# Editing an antibody Fv against a Hyphomicrobiales nucleotidyltransferase

The target is a nucleotidyltransferase from Hyphomicrobiales.

Target sequence: MIDREEIILSLRRLQPRLRERGISRLAIFGSRARGNPRPDSDLDVLVDIKPETKFSLIDLVGISHIIGDELGLSANMFMRRSLEPGLANTIRPEIIEVFND

Starting Fv, numbered sequentially along each chain: VH: QVQLQQSGTELKKPGASVKISCKATGYTSSEQIMEWIKQRPGHGLEWIGEILLFNGMTNYNENFKGKATFTANTSSNTVYMQLSSLTSEDSAVYYCARIEVESLFFYWGQGTLVTVSA VL: DIVMTQSQKFMSTSVGDRVSVTCKASQNVNNYLAWYQEKPGQSPKTLIYSATKRASGVPDRFTGSASGTDFTLTITNVQSEDLAEYFCQQFLALPSTFGGGTKLEIK

Predicted structure:
């Protein structure tokens, strides 16, 4: 099972491709960030988008495929600007920033 | 073949709420994006918003924030739109549509007529 | 918001004719554009997706083309069953927006 540190390293390697697609900031949360995943747990990924980039849920699914192919995990994608306030508060203590522009 | 089945015609009074369902059958991947569209005679088509089924992420047209709310039941492949505080301006046909993300192809539901009258 | 303009509200034609329905985007929408046909009493149906690709089952007399922000749905050899309203939609930028529609009448 891929561990948290390996996930972070792999996501950092994807940074050029993700930035090309309009991602300015990437973090992880959930069980894989906490270090207590099941083998079948999704990777919960939180992203920010460059202000000038046109970006829709269609594009977000495309990013999930890039991450999923690299890691062999299902990536569950969230945009930080669209996060429900309750969820934002719940995940704040466990967020691990991977890269930030 | 993807098929979208919407709930039936609704007759409502001003101030009420309505909840419209849209059930997808056929191919039901977790990567579905469901759109909602309003059609009034003489006003064309208006995009209400969208919901991404695997995480519940939504985008609303600013004109419909506070009016429309999307929810989903992923176990039944059904999404819902609730319209609150109905007025005569909400009388319309409402469509759900599913985007096939890889091809950018749209499948449309059959439409749900909502009529708001005193 | 990206404005999609279909400048012709009505078009009248005859069976066998060639017509072009136009749609202009106020900004670049790439290939995030679709054309829909709405026949009387029916829900919209996708004719063209990804700006230029014909949906399965759509006759090859329907063609989508693009030049910059100008999009065209061309119907050759118009048939009586082509009586419908035709809409374009962009879905690159939020909110997604539709053209005002073009009603095609067949004489």
């Amino acid at each position: 099972m891929i561990d948290r540190e390996e996930i972070i390293l792999s996501l950092r390697r994807l940074q050029p491709r993700l930035r090309e697609r309009g991602i300015s900031r990437l973090a992880i949360f959930g069980s894989r960030a906490r270090g207590n995943p099941r083998p079948d747990s999704d990777l919960d990924v939180l992203v920010d988008i460059k202000p000038e980039t046109k970006f829709s849920l269609i594009d977000l699914v495309g990013i999930s495929h890039i991450i999923g192919d690299e890691l062999g995990l299902s990536a569950n994608m969230f945009m930080r600007r669209s996060l429900e306030p309750g969820l934002a508060n719940t995940i704040r203590p466990e967020i691990i920033e991977v890269f930030n522009d | 073949q993807v098929q979208l089945q919407q709930s039936g015609t609704e007759l409502k009074k001003p101030g009420a709420s309505v909840k419209i369902s849209c059930k997808a059958t056929g191919y039901t991947s977790s990567e579905q994006i469901m759109e909602w569209i309003k059609q009034r005679p003489g006003h064309g088509l208006e995009w209400i918003g969208e919901i991404l089924l695997f995480n519940g992420m939504t985008n609303y047209n600013e004109n419909f924030k506070g009016k429309a709310t999307f929810t989903a039941n992923t176990s039944s492949n059904t999404v819902y739109m609730q319209l609150s505080s109905l007025t005569s301006e909400d009388s319309a046909v409402y469509y759900c549509a599913r985007i096939e993300v890889e091809s950018l192809f749209f499948y449309w539901g059959q439409g749900t007529l909502v009529t708001v009258s005193a | 918001d990206i404005v999609m303009t279909q400048s012709q509200k009505f078009m009248s034609t005859s069976v066998g004719d060639r017509v072009s329905v136009t749609c202009k985007a106020s900004q670049n929408v790439n290939n995030y554009l679709a054309w829909y046909q709405e026949k009387p009493g029916q829900s919209p149906k996708t004719l063209i997706y990804s700006a230029t690709k014909r949906a399965s089952g759509v006759p090859d007399r329907f063609t989508g083309s693009a030049s910059g922000t100008d999009f065209t749905l061309t119907i050759t050899n118009v048939q009586s069953e082509d009586l419908a309203e035709y809409f374009c939609q962009q879905f690159l930028a939020l909110p997604s927006t539709f053209g005002g529609g073009t009603k095609l009448e067949i004489k």

All structures and binding effects described here are computed, not measured.

Mutant 1. The edit is light-chain Phe91Leu, in CDR-L3, where the phenylalanine rests against target Ile58. This mutant should bind the target far less tightly than the starting design, which remains our template. The prediction cannot place it reliably on the target. Leucine is still hydrophobic, so the likely loss is the size and flat face of the ring beside Ile58.

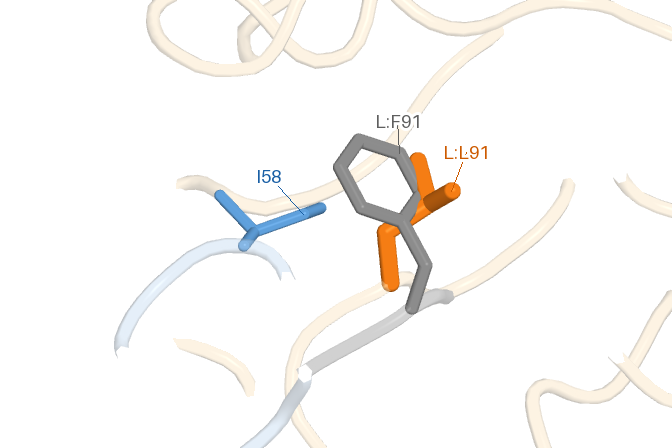
Light-chain Phe91Leu is overlaid on the template's pose near target Ile58, with the old side chain gray, the new one orange and the target blue. These views use one predicted model apiece and draw its polar contacts as dashes; the discussion ignores those that don't recur across predictions.

Mutant 2. Heavy-chain Leu52Gln changes a CDR-H2 residue that touches Leu57 and Val61 on a target helix. This binder is predicted to bind more weakly than the template, and the edit is dropped. Its position on the target is uncertain, but a polar amide is probably a poor partner for two aliphatic side chains that offer it no hydrogen bonds.

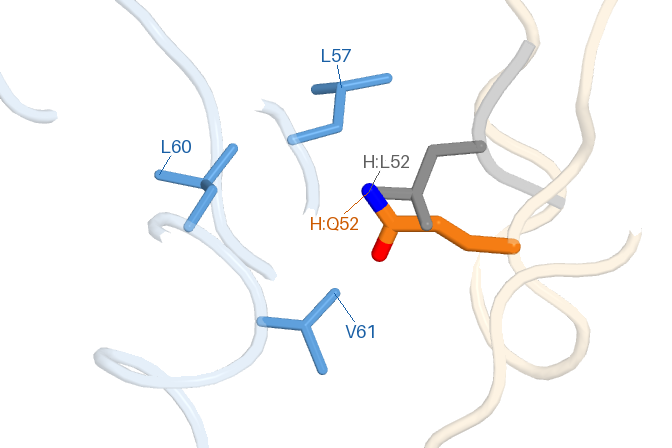
Heavy-chain Leu52Gln is shown with target Leu57, Leu60 and Val61.

Mutant 3. Heavy-chain Met57Tyr, also in CDR-H2, replaces a methionine lying against target Leu57, Phe78 and Met79. Predicted engagement of the target wanes, so the template keeps methionine. No dependable binding geometry emerges. Methionine can bend to follow an uneven hydrophobic surface, which a rigid tyrosine ring may be unable to do.

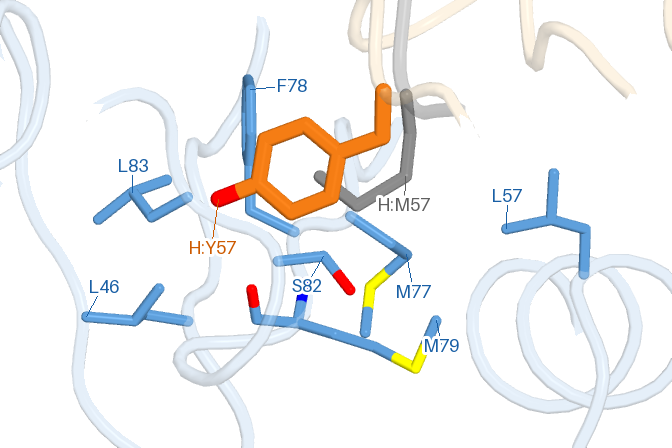
Heavy-chain Met57Tyr is overlaid on the template's pose near target Leu57, Phe78 and Met79.

Mutant 4. Heavy-chain Glu50Met puts a hydrophobic side chain where a CDR-H2 glutamate meets target Leu57. The mutant should bind less tightly than the template and is set aside. Methionine looks like a natural neighbor for leucine, yet the modelled complex becomes uncertain. Perhaps the carboxylate has a polar role that a thioether cannot fill.

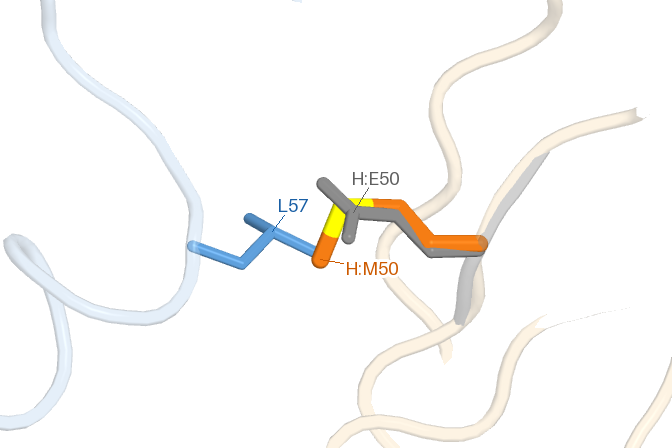
Heavy-chain Glu50Met is overlaid on the template's pose beside target Leu57.

Mutant 5. Heavy-chain Ile99Leu/light-chain Phe91Leu alters residues in CDR-H3 and CDR-L3 that both contact target Ile58. This binder is computed to bind far more weakly than the template, and neither edit is kept. There is no trustworthy structure to inspect. The light-chain edit was very costly alone, so we learn little about leucine at heavy-chain position 99.

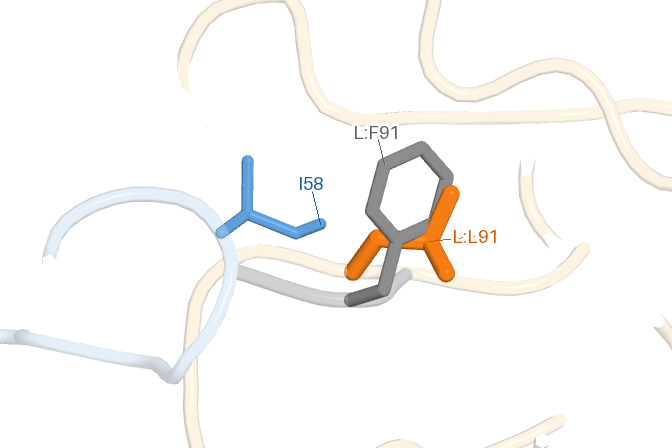
Light-chain Phe91Leu from the double mutant is overlaid on the template's pose beside target Ile58.

Mutant 6. Heavy-chain Glu102Tyr swaps a CDR-H3 glutamate that only grazes target His65 for an aromatic residue. Modelled engagement weakens, and the template stands. The mutant has no well-defined placement, and so faint an original contact does not explain the result. The negative charge may matter to the loop or act over a longer distance.

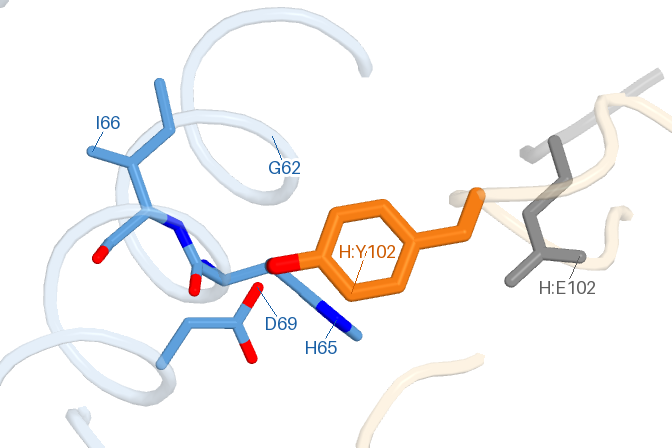
Heavy-chain Glu102Tyr appears with target Gly62, His65, Ile66 and Asp69.

Mutant 7. Heavy-chain Ser30Lys/light-chain Leu94Phe edits CDR-H1 and CDR-L3 together. The serine has no consistent contact with the target, while the leucine brushes target Phe55 and Ser56. The mutant should bind far more tightly than the template, and it becomes the new template. Heavy-chain Lys30 forms a salt bridge with target Asp42, and light-chain Phe94 lies against target Lys54 and Ser56. Elsewhere, heavy-chain Glu50 gains a hydrogen bond to the target Leu57 backbone, heavy-chain Asn55 gains one to target Asn76, and heavy-chain Met57 trades target Leu57 for Ser82. Heavy-chain Leu52 leaves target Val61, and light-chain Tyr32 loses its hydrogen bond to target Asp59. Gripping the target's loops in two places plausibly drives the gain, though neither edit can be credited alone.

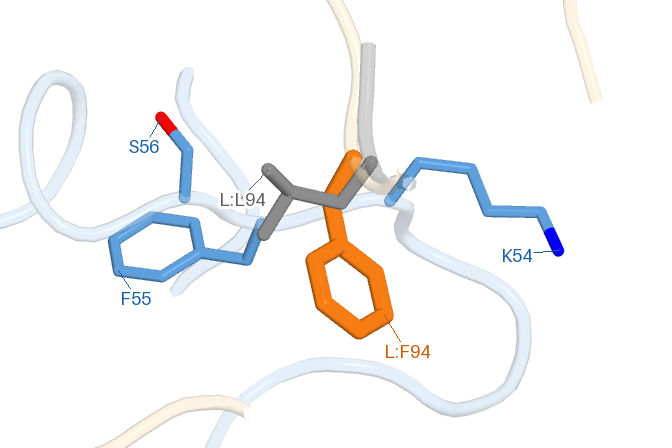
Light-chain Leu94Phe is shown with target Lys54, Phe55 and Ser56, the earlier binder overlaid on the mutant's pose.

Mutant 8. In heavy-chain Glu31Asp/light-chain Phe94Pro, the outgoing CDR-H1 glutamate touches target Val61 and His65 and hydrogen-bonds to the histidine, while the phenylalanine touches target Lys54 and Ser56. This binder is expected to bind much more weakly than the template, so both edits are discarded. Its docking is unresolved. Aspartate may be too short to reach His65, and proline may distort CDR-L3, but the two effects cannot be separated.

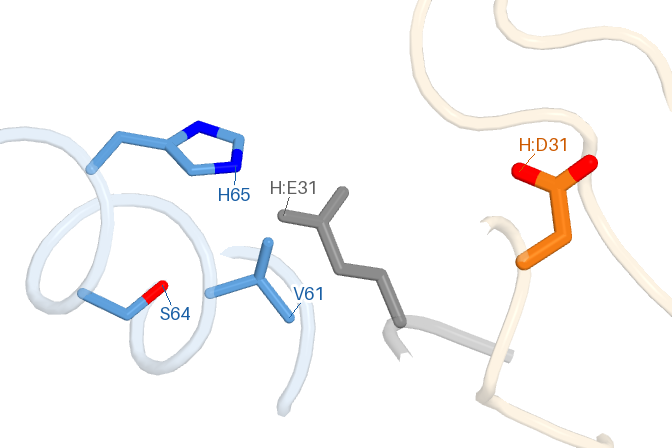
Heavy-chain Glu31Asp is overlaid on the template's pose near target Val61, Ser64 and His65.

Mutant 9. Light-chain Phe94Ile exchanges the ring against target Lys54 and Ser56 for a branched aliphatic side chain. Predicted engagement intensifies, and isoleucine joins heavy-chain Lys30 in the template. Light-chain Ile94 contacts target Lys54, Phe55 and Ser56, and its backbone hydrogen-bonds to that of Lys54. Neighboring light-chain Ala93 also regains contact with that lysine. Beta-branched residues favor an extended backbone, which may help CDR-L3 line up with this target loop.

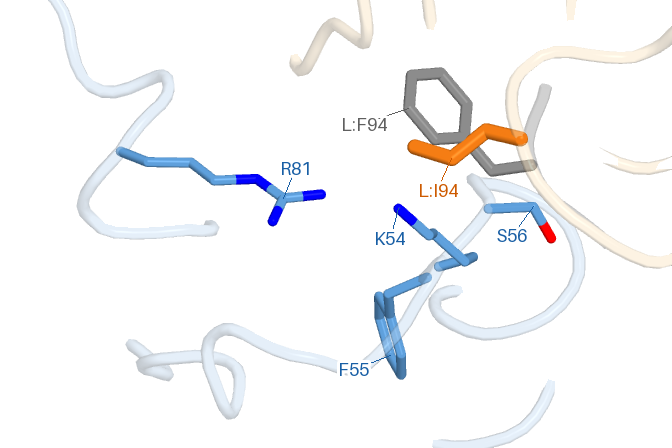
Light-chain Phe94Ile appears with target Lys54, Phe55, Ser56 and Arg81.

Mutant 10. Light-chain Ala93Glu introduces an acid where the CDR-L3 alanine sits against target Lys54. The mutant should bind far less tightly than the template, so alanine stays. No salt bridge appears, and the glutamate finds no lasting partner on the target. Hydrogen bonds vanish between light-chain Ile94 and target Lys54, heavy-chain Asn55 and target Asn76, and heavy-chain Asn59 and target Arg81. A small residue probably lets the two loops approach closely.

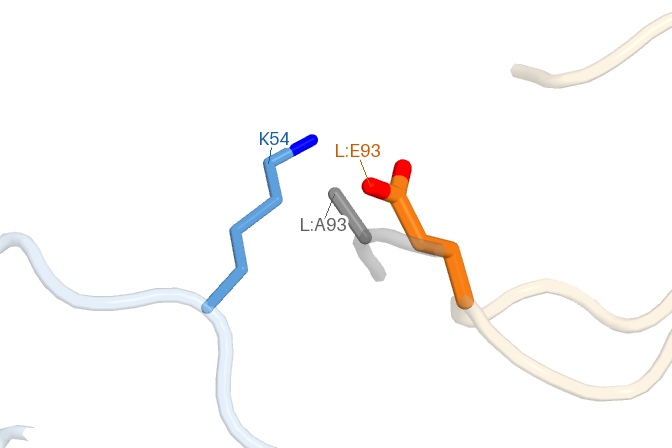
Light-chain Ala93Glu is shown with target Lys54.

Mutant 11. Heavy-chain Asn55Tyr/Met57Gly changes two CDR-H2 residues facing a target strand. The asparagine hydrogen-bonds to target Asn76 and the Met77 backbone and touches Phe78, while the methionine now contacts target Leu60, Phe78, Met79, Ser82 and Leu83. This binder is predicted to bind far more weakly than the template and is not kept. It docks differently, with the tyrosine against target Ile49, Phe55, Met79 and Arg81 and the glycine making no stable contact. New hydrogen bonds to the target's Thr53 backbone and Arg81 apparently cannot replace the original hold on the strand. Either edit could be responsible.

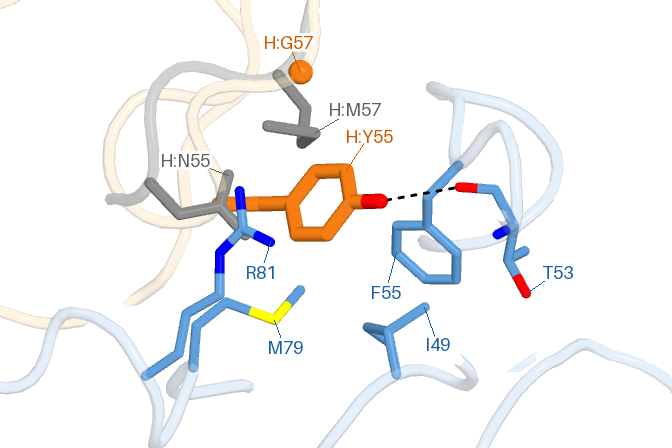
Heavy-chain Asn55Tyr/Met57Gly is shown with target Ile49, Thr53, Phe55, Met79 and Arg81, the template overlaid on the mutant's pose.

Mutant 12. Heavy-chain Ile33Pro replaces a CDR-H1 isoleucine that leans on target Leu57 and Ile58. Computed engagement falls sharply, leaving the template unchanged. Proline keeps both contacts and adds target Val61, and heavy-chain Lys30 gains a salt bridge to target Asp69. However, heavy-chain Glu31 loses its hold on target Val61 and His65, hydrogen bond included. Proline's constrained backbone likely reshapes the loop at a cost the new contacts do not repay.

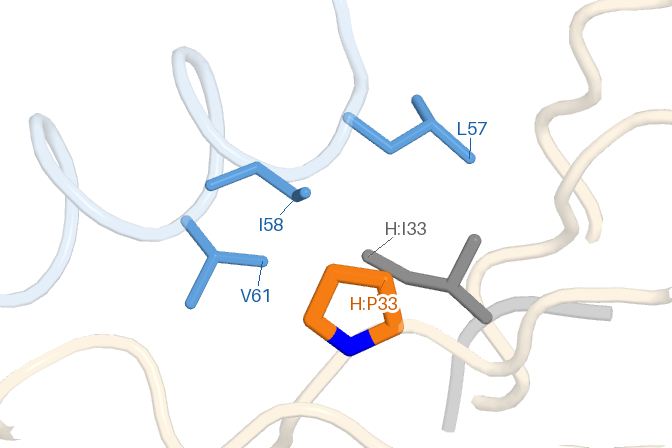
Heavy-chain Ile33Pro appears with target Leu57, Ile58 and Val61.

Mutant 13. Heavy-chain Thr58Leu/Ile99Ser alters a CDR-H2 threonine, whose backbone hydrogen-bonds to target Ser82, and the CDR-H3 isoleucine beside target Ile58. The mutant should bind much less tightly than the template, and both edits are dropped. No convincing complex is modelled. Serine would strip hydrophobic cover from Ile58, and leucine might shift the CDR-H2 backbone, but their shares of the loss are unknown.

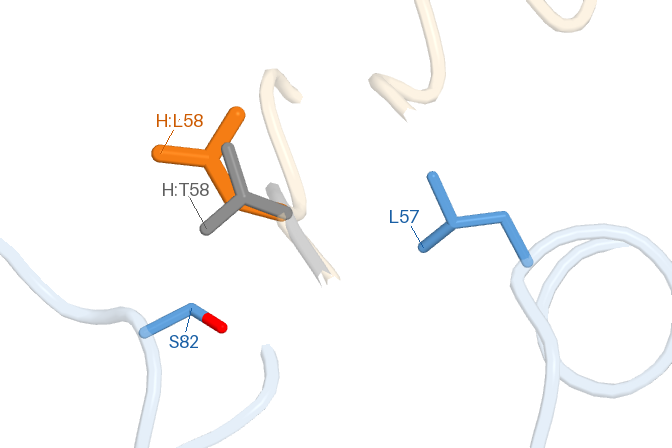
Heavy-chain Thr58Leu is overlaid on the template's pose near target Leu57 and Ser82.

Mutant 14. Heavy-chain Met57Trp enlarges the residue nestled among target Leu60, Phe78, Met79, Ser82 and Leu83. This binder is expected to bind far more weakly than the template, which keeps methionine. Tryptophan reaches Leu60, Phe78 and Met79 but misses Ser82 and Leu83, and heavy-chain Asn55 loses its contacts with target Asn76, Met77 and Phe78. The bulky ring seems to pry CDR-H2 off the strand, outweighing gains such as a salt bridge from light-chain Asp1 to target Lys54.

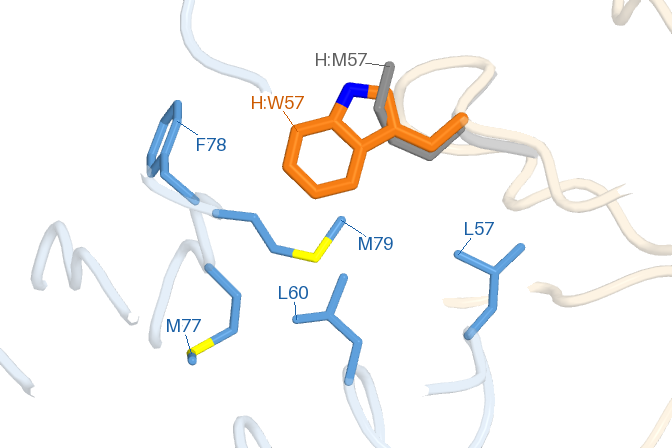
Heavy-chain Met57Trp is shown with target Leu60, Phe78 and Met79, the template overlaid on the mutant's pose.

Mutant 15. Heavy-chain Ile99Phe places an aromatic ring at the CDR-H3 contact with target Ile58. Predicted engagement wanes greatly, and the template keeps isoleucine. The ring settles against target Leu57 and Val61 instead. Heavy-chain Met57 loses target Ser82, and light-chain Ile94 loses its backbone hydrogen bond to target Lys54. Phenylalanine probably does not fit the space beside Ile58 and nudges the wider interface out of alignment.

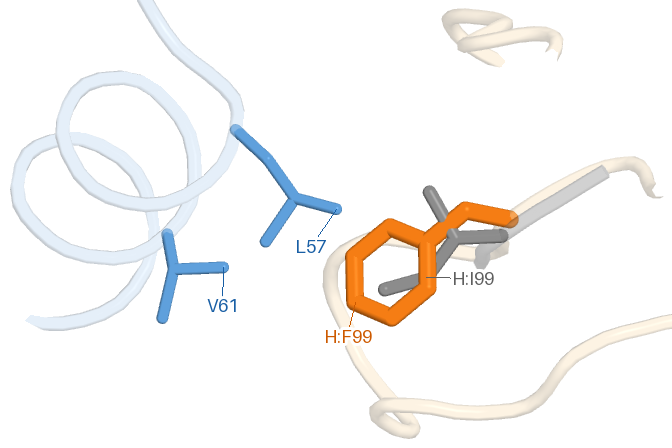
Heavy-chain Ile99Phe is shown with target Leu57 and Val61, the template overlaid on the mutant's pose.

Mutant 16. Heavy-chain Glu102Gln neutralizes a CDR-H3 residue with no persistent target contact in the template. The mutant should bind far less tightly, so glutamate stays. Its placement is unreliable, and direct contacts offer no explanation. Glutamine nearly preserves the shape, and tyrosine also fared poorly here, which suggests that the charge matters.

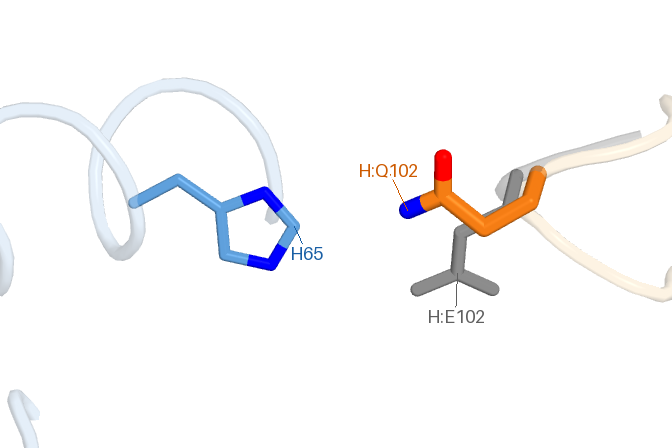
Heavy-chain Glu102Gln is overlaid on the template's pose near target His65.

Mutant 17. Heavy-chain Met57Phe puts a plain phenyl ring where methionine meets target Leu60, Phe78, Met79, Ser82 and Leu83. This binder is computed to bind much more weakly than the template and is set aside. The ring misses Leu60 and Leu83. Heavy-chain Lys30 gains hydrogen bonds to target Ser74 and Asn76, but heavy-chain Asn55 loses target Asn76 and Phe78, and heavy-chain Asn59 loses target Arg81. As with tyrosine and tryptophan, a rigid ring seems unable to follow methionine's path.

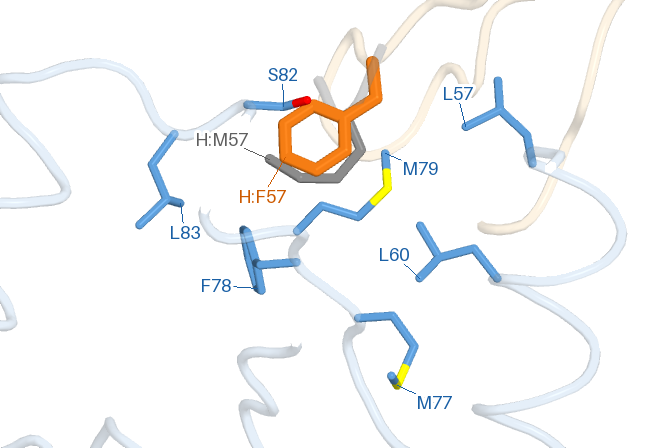
Heavy-chain Met57Phe appears with target Leu60, Phe78, Met79, Ser82 and Leu83.

Mutant 18. Heavy-chain Ile33Tyr brings a large, hydroxyl-tipped ring to the CDR-H1 contact with target Leu57 and Ile58. Modelled engagement drops steeply, and the template stands. The binder adopts a different pose, in which tyrosine hydrogen-bonds to the target Phe55 backbone and touches Ser56 and Leu57. The side chain is probably too long to sit against the helix as isoleucine does.

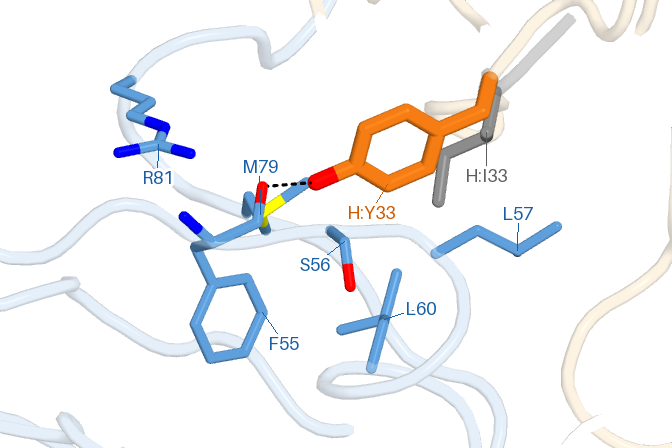
Heavy-chain Ile33Tyr is shown with target Phe55, Ser56 and Leu57, the template overlaid on the mutant's pose.

The best design overall is mutant 9, which carries heavy-chain Ser30Lys/light-chain Leu94Ile relative to the start. It is predicted to bind far more tightly than the starting Fv, and its interface is modelled with confidence.

Final sequence: VH: QVQLQQSGTELKKPGASVKISCKATGYTSKEQIMEWIKQRPGHGLEWIGEILLFNGMTNYNENFKGKATFTANTSSNTVYMQLSSLTSEDSAVYYCARIEVESLFFYWGQGTLVTVSA VL: DIVMTQSQKFMSTSVGDRVSVTCKASQNVNNYLAWYQEKPGQSPKTLIYSATKRASGVPDRFTGSASGTDFTLTITNVQSEDLAEYFCQQFLAIPSTFGGGTKLEIK

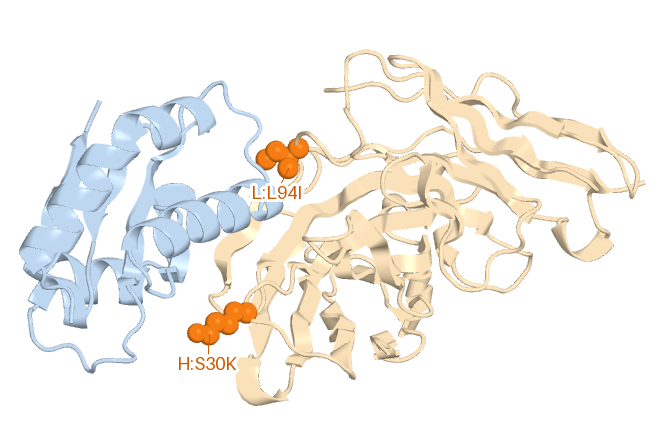
The final complex shows the target in pale blue and the binder in pale orange, with heavy-chain Ser30Lys and light-chain Leu94Ile as orange spheres.

What does this target want from a binder? At its helical patch of Leu57, Ile58 and Val61, the predictions favor closely fitted hydrophobic side chains: isoleucines at heavy-chain 33 and 99 and a ring at light-chain 91, with heavy-chain Leu52 and Val101 nearby. Heavy-chain Glu31 and Glu50 add hydrogen bonds to target His65 and the Leu57 backbone. Along target Asn76 to Leu83, they favor slim, flexible heavy-chain Met57, flanked by hydrogen bonds from heavy-chain Asn55, Asn59 and the Thr58 backbone.

At the target loop from Lys54 to Ser56, the favored pairing is small light-chain Ala93 and beta-branched Ile94. Heavy-chain Lys30 supplies a positive charge opposite target Asp42, although its contribution is never isolated.

The predictions argue against aromatic rings at heavy-chain 33, 57 and 99, proline at heavy-chain 33, methionine at heavy-chain 50, a polar amide at heavy-chain 52, leucine at light-chain 91 and glutamate at light-chain 93. They also favor keeping the negative charge of heavy-chain Glu102, even though it has no steady partner on the target.